# Fitting a nanobody to a PqqD family chaperone

The surface covered by this nanobody consisted of an exposed strand edge, the loop after it and a neighbouring helix, with hydrophobic side chains between strand and helix and charged ones around them. It belonged to a PqqD family peptide modification chaperone from Pontixanthobacter.

Target sequence: MSAIRKASGEFIETDVDDETIIVSLASGELFSVKETGLAIWKLIDGSRDRGQLITALSAAYSVDETEIAYDIDAFLTDAARAGLLA

Starting nanobody: QVQLQESGGGLVQAGGSLRLSCKASGISVSDHNTTWYRQAPGKERELVALINTRGDTTTVDSVKGRFTISRDNVQNTVYLEMNNLKPEDTAVYYCNAETPRYAWGYWGQGTQVTVSS

This is the structural model for those sequences.
Amino acid sequence: MSAIRKASGEFIETDVDDETIIVSLASGELFSVKETGLAIWKLIDGSRDRGQLITALSAAYSVDETEIAYDIDAFLTDAARAGLLA
Amino acid sequence: QVQLQESGGGLVQAGGSLRLSCKASGISVSDHNTTWYRQAPGKERELVALINTRGDTTTVDSVKGRFTISRDNVQNTVYLEMNNLKPEDTAVYYCNAETPRYAWGYWGQGTQVTVSS
Repeated sequence: MSAIRKASGEFIETDVDDETIIVSLASGELFSVKETGLAIWKLIDGSRDRGQLITALSAAYSVDETEIAYDIDAFLTDAARAGLLA
Repeated sequence: QVQLQESGGGLVQAGGSLRLSCKASGISVSDHNTTWYRQAPGKERELVALINTRGDTTTVDSVKGRFTISRDNVQNTVYLEMNNLKPEDTAVYYCNAETPRYAWGYWGQGTQVTVSS
């Protein structure tokens, strides 16, 4: 399975306190992630496919894989819309 | 494409009123926690008011009783009604819509509010 990767070079990111601010270089649009979204964002490092993301977060938060899978799929949809995934 | 567009800013005299609008497209405001922030020149951005997915609102003490946040799900818009404006309310006001389940946030470009004495 192909690992999920960030579109490095298409955005810049800056950590501010407990969140990460992401700015698209193409559009100038601004996004932010914190809490669970920041955890998902950090796990997208080119080493994990969707199933591996689900397993890692299900274990980290002690929640059913079905429940966290919904959140991961929605997050990936948001990140893809923003042009942040390769 | 998700877009938040703020409007309703402008120049107003102290004691006046403005209503800011944050119109969303690509997402439903009923599914997000929406926050108005403001940032004055040379200052850090600060939270002003929040409305959660259930419709509960919170406002910071400095604007309590003067600003009211509300949501119109049909127009897909969140409002900030600002009354009894003071010069210290002068700032760029930003709309933020955040998913409560995983805290992904969309931001608008901001609208300027200038309150003259």

At the start, the binder's CDR3 loop and adjoining framework paired backbone to backbone with target L30, S32, K34 and G37. Residues are numbered sequentially along each chain, not by an antibody scheme. Each variant was made from the template, meaning the best design up to that point. All structures and outcomes here were predicted by a model, and none came from an experiment.

Variant 1. Y102->F was predicted to be strongly damaging. In CDR3, the tyrosine had rested against target T36, D71, A74 and F75 and hydrogen-bonded to D78 and the A74 backbone. With phenylalanine the binder could not be placed reliably, suggesting that the missing hydroxyl mattered.

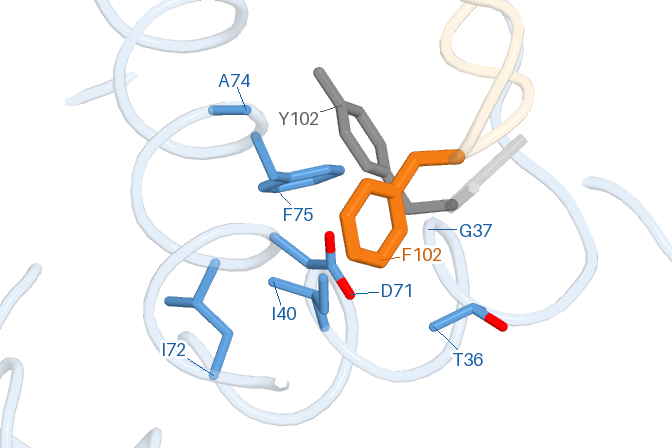
Y102->F, with the old side chain gray, the new one orange and target residues, including T36, A74 and F75, blue. The close-ups each come from a single predicted structure, whose polar contacts are dashed; only those that persist from model to model count as bonds in the text.

Variant 2. Together, the CDR3 edits W104->Y and Y106->L were predicted to be severely damaging. W104 had occupied a hydrophobic pocket lined by target F31, V33, F75, A79 and L84, while Y106 touched F31 and hydrogen-bonded to D78. No dependable complex emerged. Burying a hydroxyl or losing that hydrogen bond could each have been responsible.

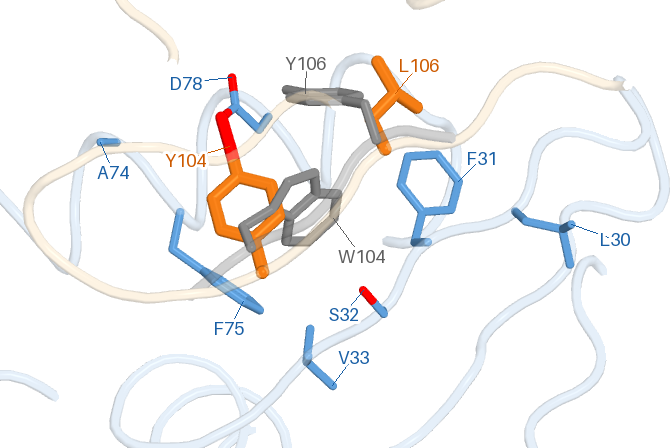
W104->Y and Y106->L beside target F31, V33, F75 and D78.

Variant 3. The prediction for Y102->H was damaging, and the binder's placement was uncertain. Histidine can form hydrogen bonds, but its ring may have been unable to reproduce those of tyrosine with target A74 and D78.

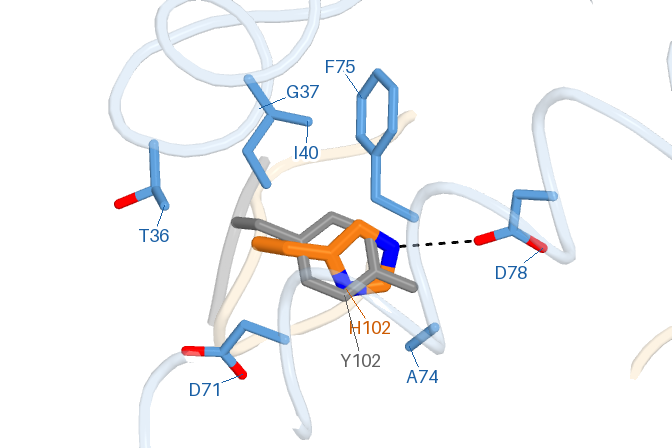
Y102->H among target T36, A74, F75 and D78.

Variant 4. Combining R101->V with Y102->F was predicted to be strongly damaging. Valine could not keep the CDR3 arginine's salt bridge to target D71, and the modelled complex was unreliable. Since Y102->F had been very harmful alone, the valine's share was unclear.

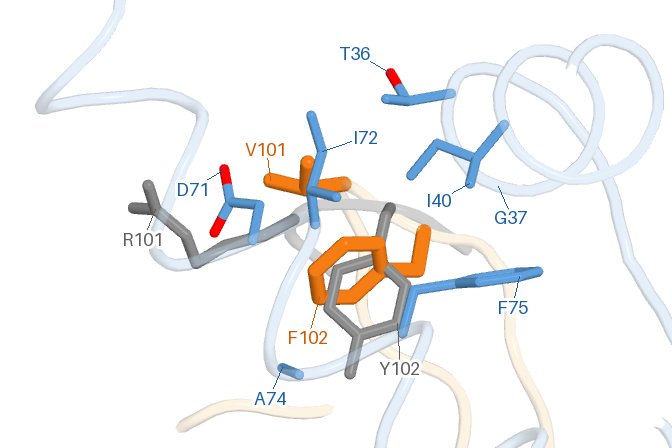
R101->V and Y102->F near target T36, D71 and F75.

Variant 5. W104->F was predicted to be highly advantageous and entered the template. Phenylalanine kept the contacts with target F31, V33, F75, D78, A79 and L84, giving up A82, while binder Y102 settled against D78. The smaller ring plausibly fitted between strand and helix more comfortably.

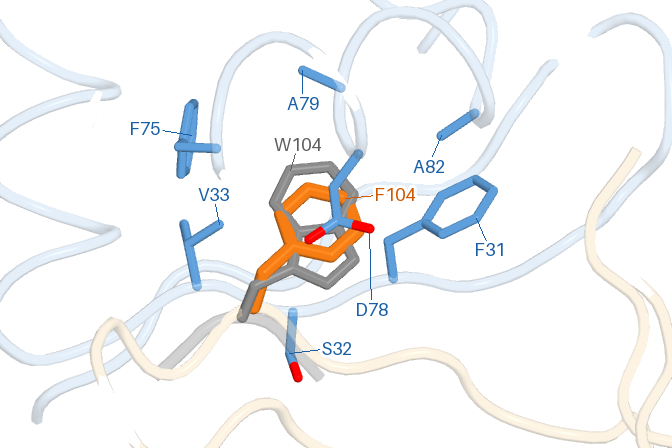
W104->F surrounded by target F31, V33, F75, A79 and A82.

Variant 6. Y102->S was predicted to be tolerated, with essentially no change, so the template kept tyrosine. Serine lost the packing against target T36 and D71 but still hydrogen-bonded to D78 and the G37 backbone. Binder T99 gained a bond to D78 and R101 reached target E67, while A103 lost its backbone bond to K34. A hydroxyl seemed to matter more here than a ring.

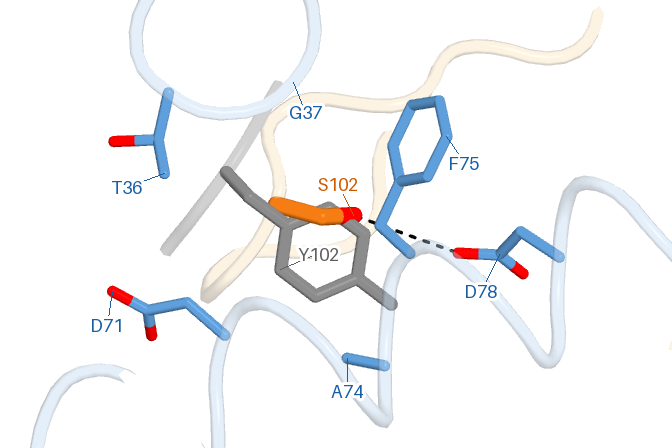
Y102->S with target G37, A74, F75 and D78.

Variant 7. The CDR3 pair N96->H and G105->L was predicted to be damaging. Leucine kept the backbone bond to target S32 and leaned on S32 and K34, while histidine lost asparagine's faint contact with S32. The salt bridge from binder E98 to K34 disappeared, perhaps because leucine crowded the lysine, though neither edit was tested alone.

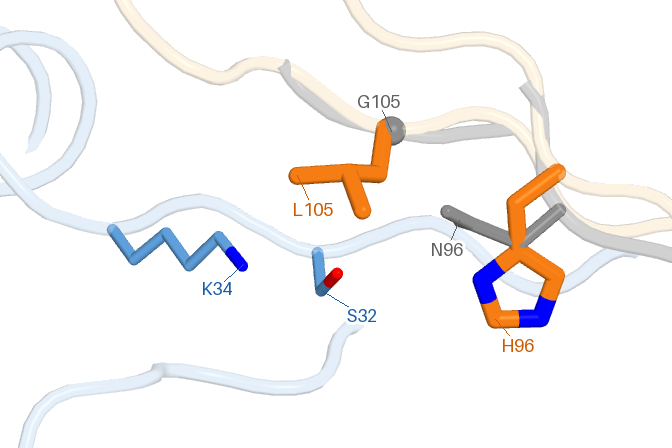
N96->H and G105->L beside target S32 and K34.

Variant 8. F104->I was predicted to be severely damaging, leaving no trustworthy arrangement of the complex. Isoleucine is hydrophobic too, but its short, branched side chain probably could not span the pocket around target F31, F75 and L84 as the flat ring had.

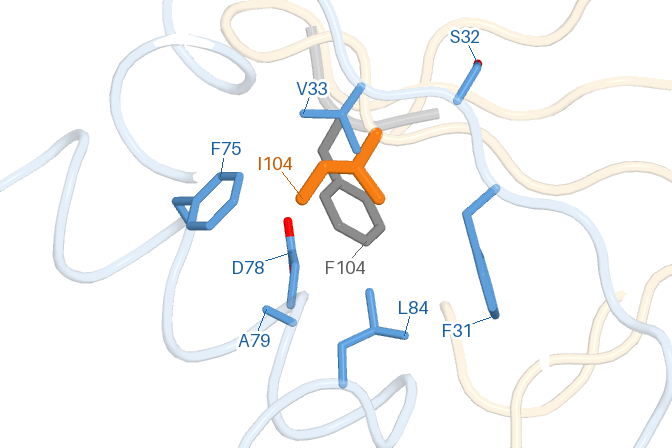
F104->I among target F31, V33, F75 and L84.

Variant 9. T34->N, in the binder's CDR1, was predicted to be advantageous and was carried forward. Neither residue made a lasting contact with the target. Binder R101 gained a salt bridge to target E67, but the contacts did not explain how the edit helped.

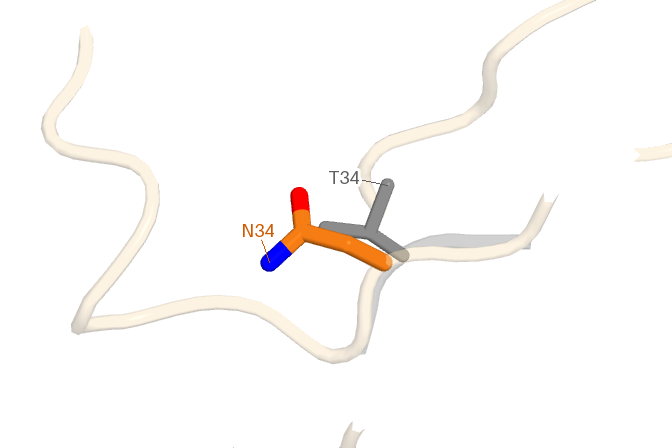
T34->N, with no target residue near enough to be drawn.

Variant 10. Making both R101->G and A103->G was predicted to be strongly damaging. The arginine's salt bridges to target E67 and D71 vanished, as did the alanine's packing against K34 and E35, although the backbone bond to K34 survived. Besides removing these contacts, the glycines may have made CDR3 too flexible.

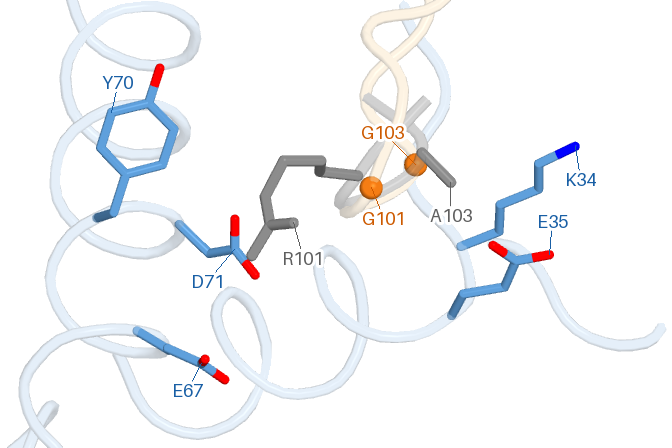
R101->G and A103->G near target K34, E35, E67 and D71.

Variant 11. Y102->S with G105->S was predicted to be advantageous, and both joined the template. The serines preserved the backbone bonds to target G37 and S32. Binder T99 gained a hydrogen bond to target D78, R101 bonded to the E67 backbone and F104 reached A82, while A103 let go of E35. Y102->S had been neutral on an earlier template, so the benefit may have come from S105 or from the combination.

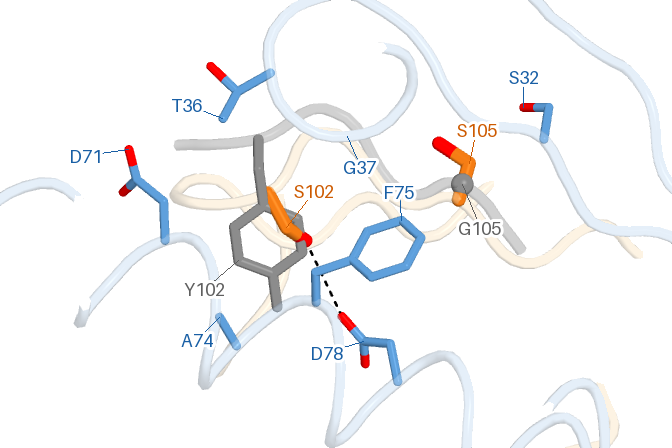
Y102->S and G105->S with target S32, G37, F75 and D78.

Variant 12. For A103->L plus S105->Q, the predicted effect was damaging. Leucine added contact with target E35, and glutamine added a hydrogen bond to S32 and packing against K34. However, position 103 lost its backbone bond to K34, hinting that extra side-chain contact could not make up for disturbed backbone pairing.

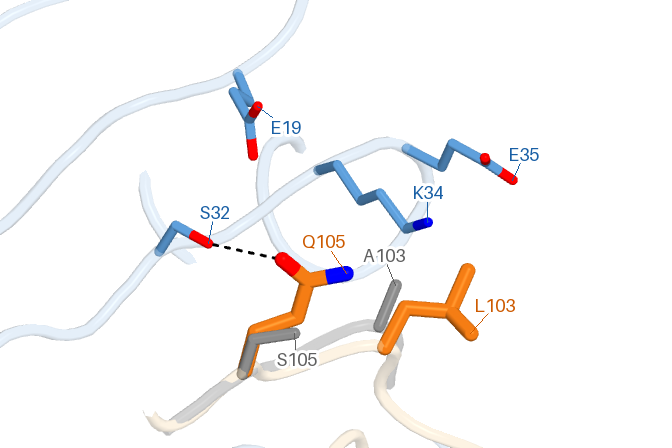
A103->L and S105->Q beside target S32, K34 and E35.

Variant 13. A103->L paired with F104->V was predicted to be severely damaging, and the binder found no convincing position. Valine probably underfilled the pocket around target F31 and F75, though leucine could also have disturbed the pairing with K34.

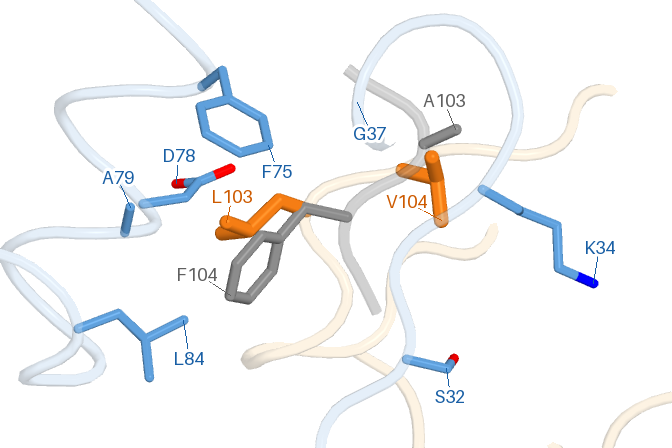
A103->L and F104->V near target K34, F75, A79 and L84.

Variant 14. The reversal F104->W was predicted to be strongly damaging. Tryptophan touched the same target residues as phenylalanine, so the contacts alone offered no explanation. The result agreed with variant 5 and with a pocket that accepted the larger ring only under strain.

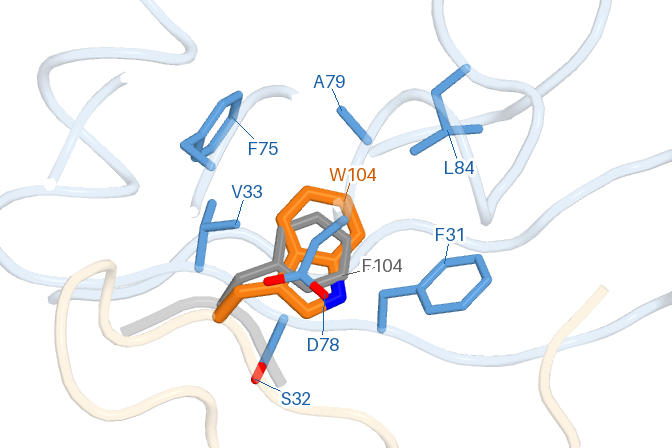
F104->W among target F31, V33, F75 and L84.

Variant 15. In CDR3, T99->P was predicted to be highly damaging. Threonine had hydrogen-bonded to target D78, whereas the proline variant could not be positioned with confidence. Proline donates no hydrogen bond and restricts the backbone, and either property might have upset the loop.

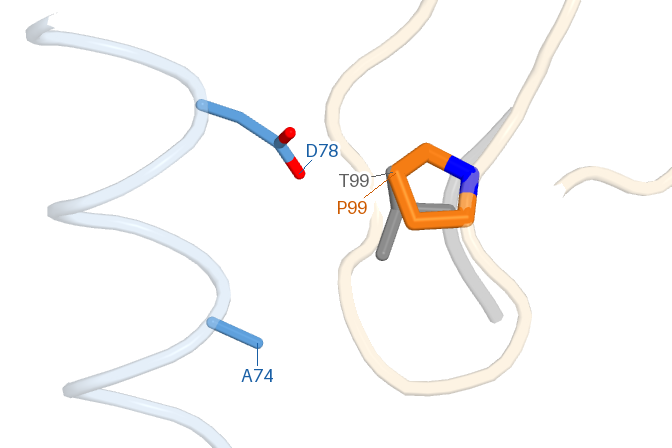
T99->P beside target A74 and D78.

Variant 16. Y106->R was predicted to be strongly damaging. Arginine still touched target F31 and replaced tyrosine's packing and hydrogen bond at D78 with a salt bridge. Complementary charge was apparently a poor substitute for an aromatic ring at the pocket's rim.

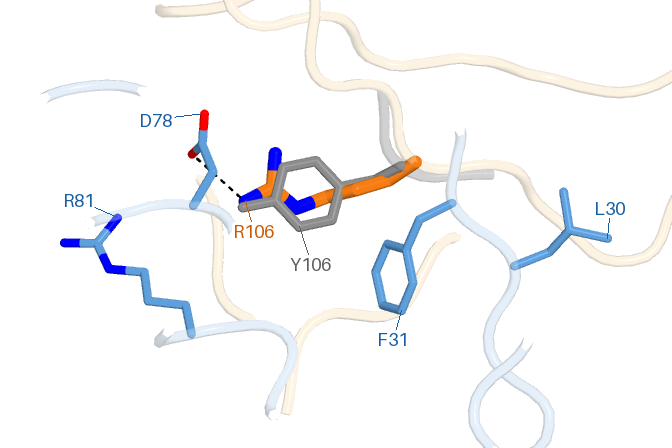
Y106->R with target L30, F31, D78 and R81.

Variant 17. A103->G and F104->L were jointly predicted to be severely damaging. Alanine had lain against target K34 and phenylalanine had filled the pocket, but their replacements gave no reliable complex. A looser backbone, the missing ring or both may have been the cause.

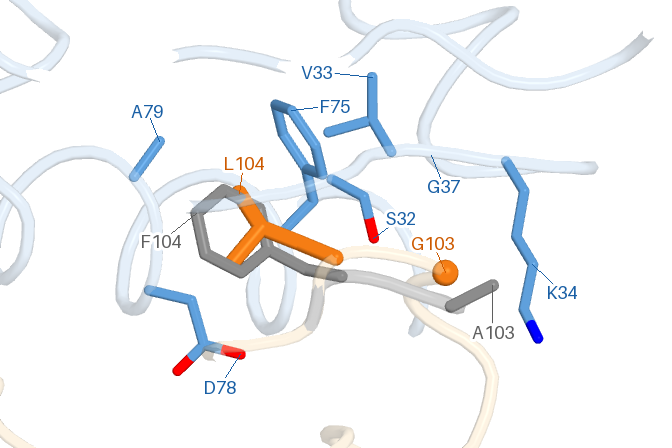
A103->G and F104->L near target V33, K34, F75 and A79.

Variant 18. G26->S with T99->R was predicted to be advantageous, and both edits were kept. In CDR1, serine turned a glancing contact with target R81 into a hydrogen bond, and binder Q3 and I27 replaced V2 against R81. R99 formed a salt bridge to target D78 where threonine had hydrogen-bonded. Together these gains seemed to outweigh the positive charge now close to R81 and binder S102's lost packing against A74 and F75.

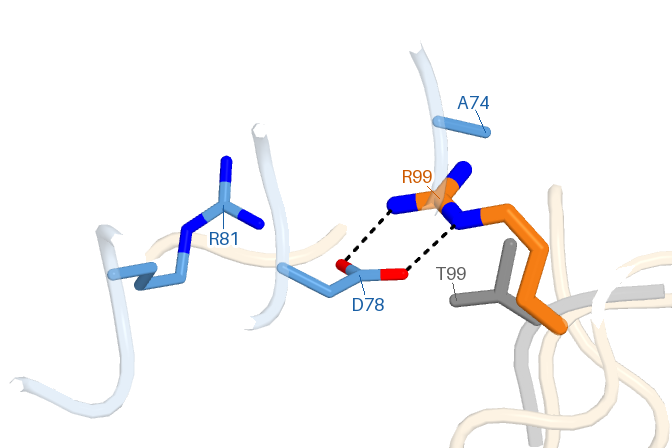
T99->R beside target A74, D78 and R81.

Variant 18 was the best design overall and was predicted to be far better than the start. It carried G26->S, T34->N, T99->R, Y102->S, W104->F and G105->S, and its interface was modelled with confidence.

Final nanobody: QVQLQESGGGLVQAGGSLRLSCKASSISVSDHNNTWYRQAPGKERELVALINTRGDTTTVDSVKGRFTISRDNVQNTVYLEMNNLKPEDTAVYYCNAERPRSAFSYWGQGTQVTVSS

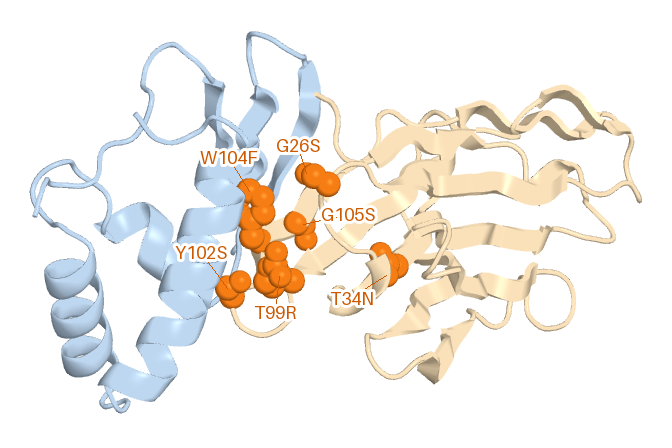
The final complex, with the target pale blue, the binder pale orange and side chains that differ from the start as orange spheres.

For this target, the predictions favored a binder whose positions 102, 103, 105 and 107 paired with the backbone of target G37, K34, S32 and L30. The clearest preference was for phenylalanine at 104 in the hydrophobic pocket, supported by Y106 against target F31 and D78. Small side chains suited 103 and 105, with alanine and serine in the best design. Position 102 did best with tyrosine or serine, although only its backbone bond stood out in the final complex.

Around that core, the favored design matched the target's charges, setting binder E98 against K34, R99 against D78 and R101 against D71. It also offered target R81 a hydrogen bond from S26, and kept binder N34 for a benefit without direct contact. The predictions argued against tryptophan or aliphatic residues at 104, phenylalanine or histidine at 102, proline at 99 and arginine at 106. On the weaker evidence of paired edits, they also discouraged glycine at 101 and 103 and bulky side chains at 103 and 105.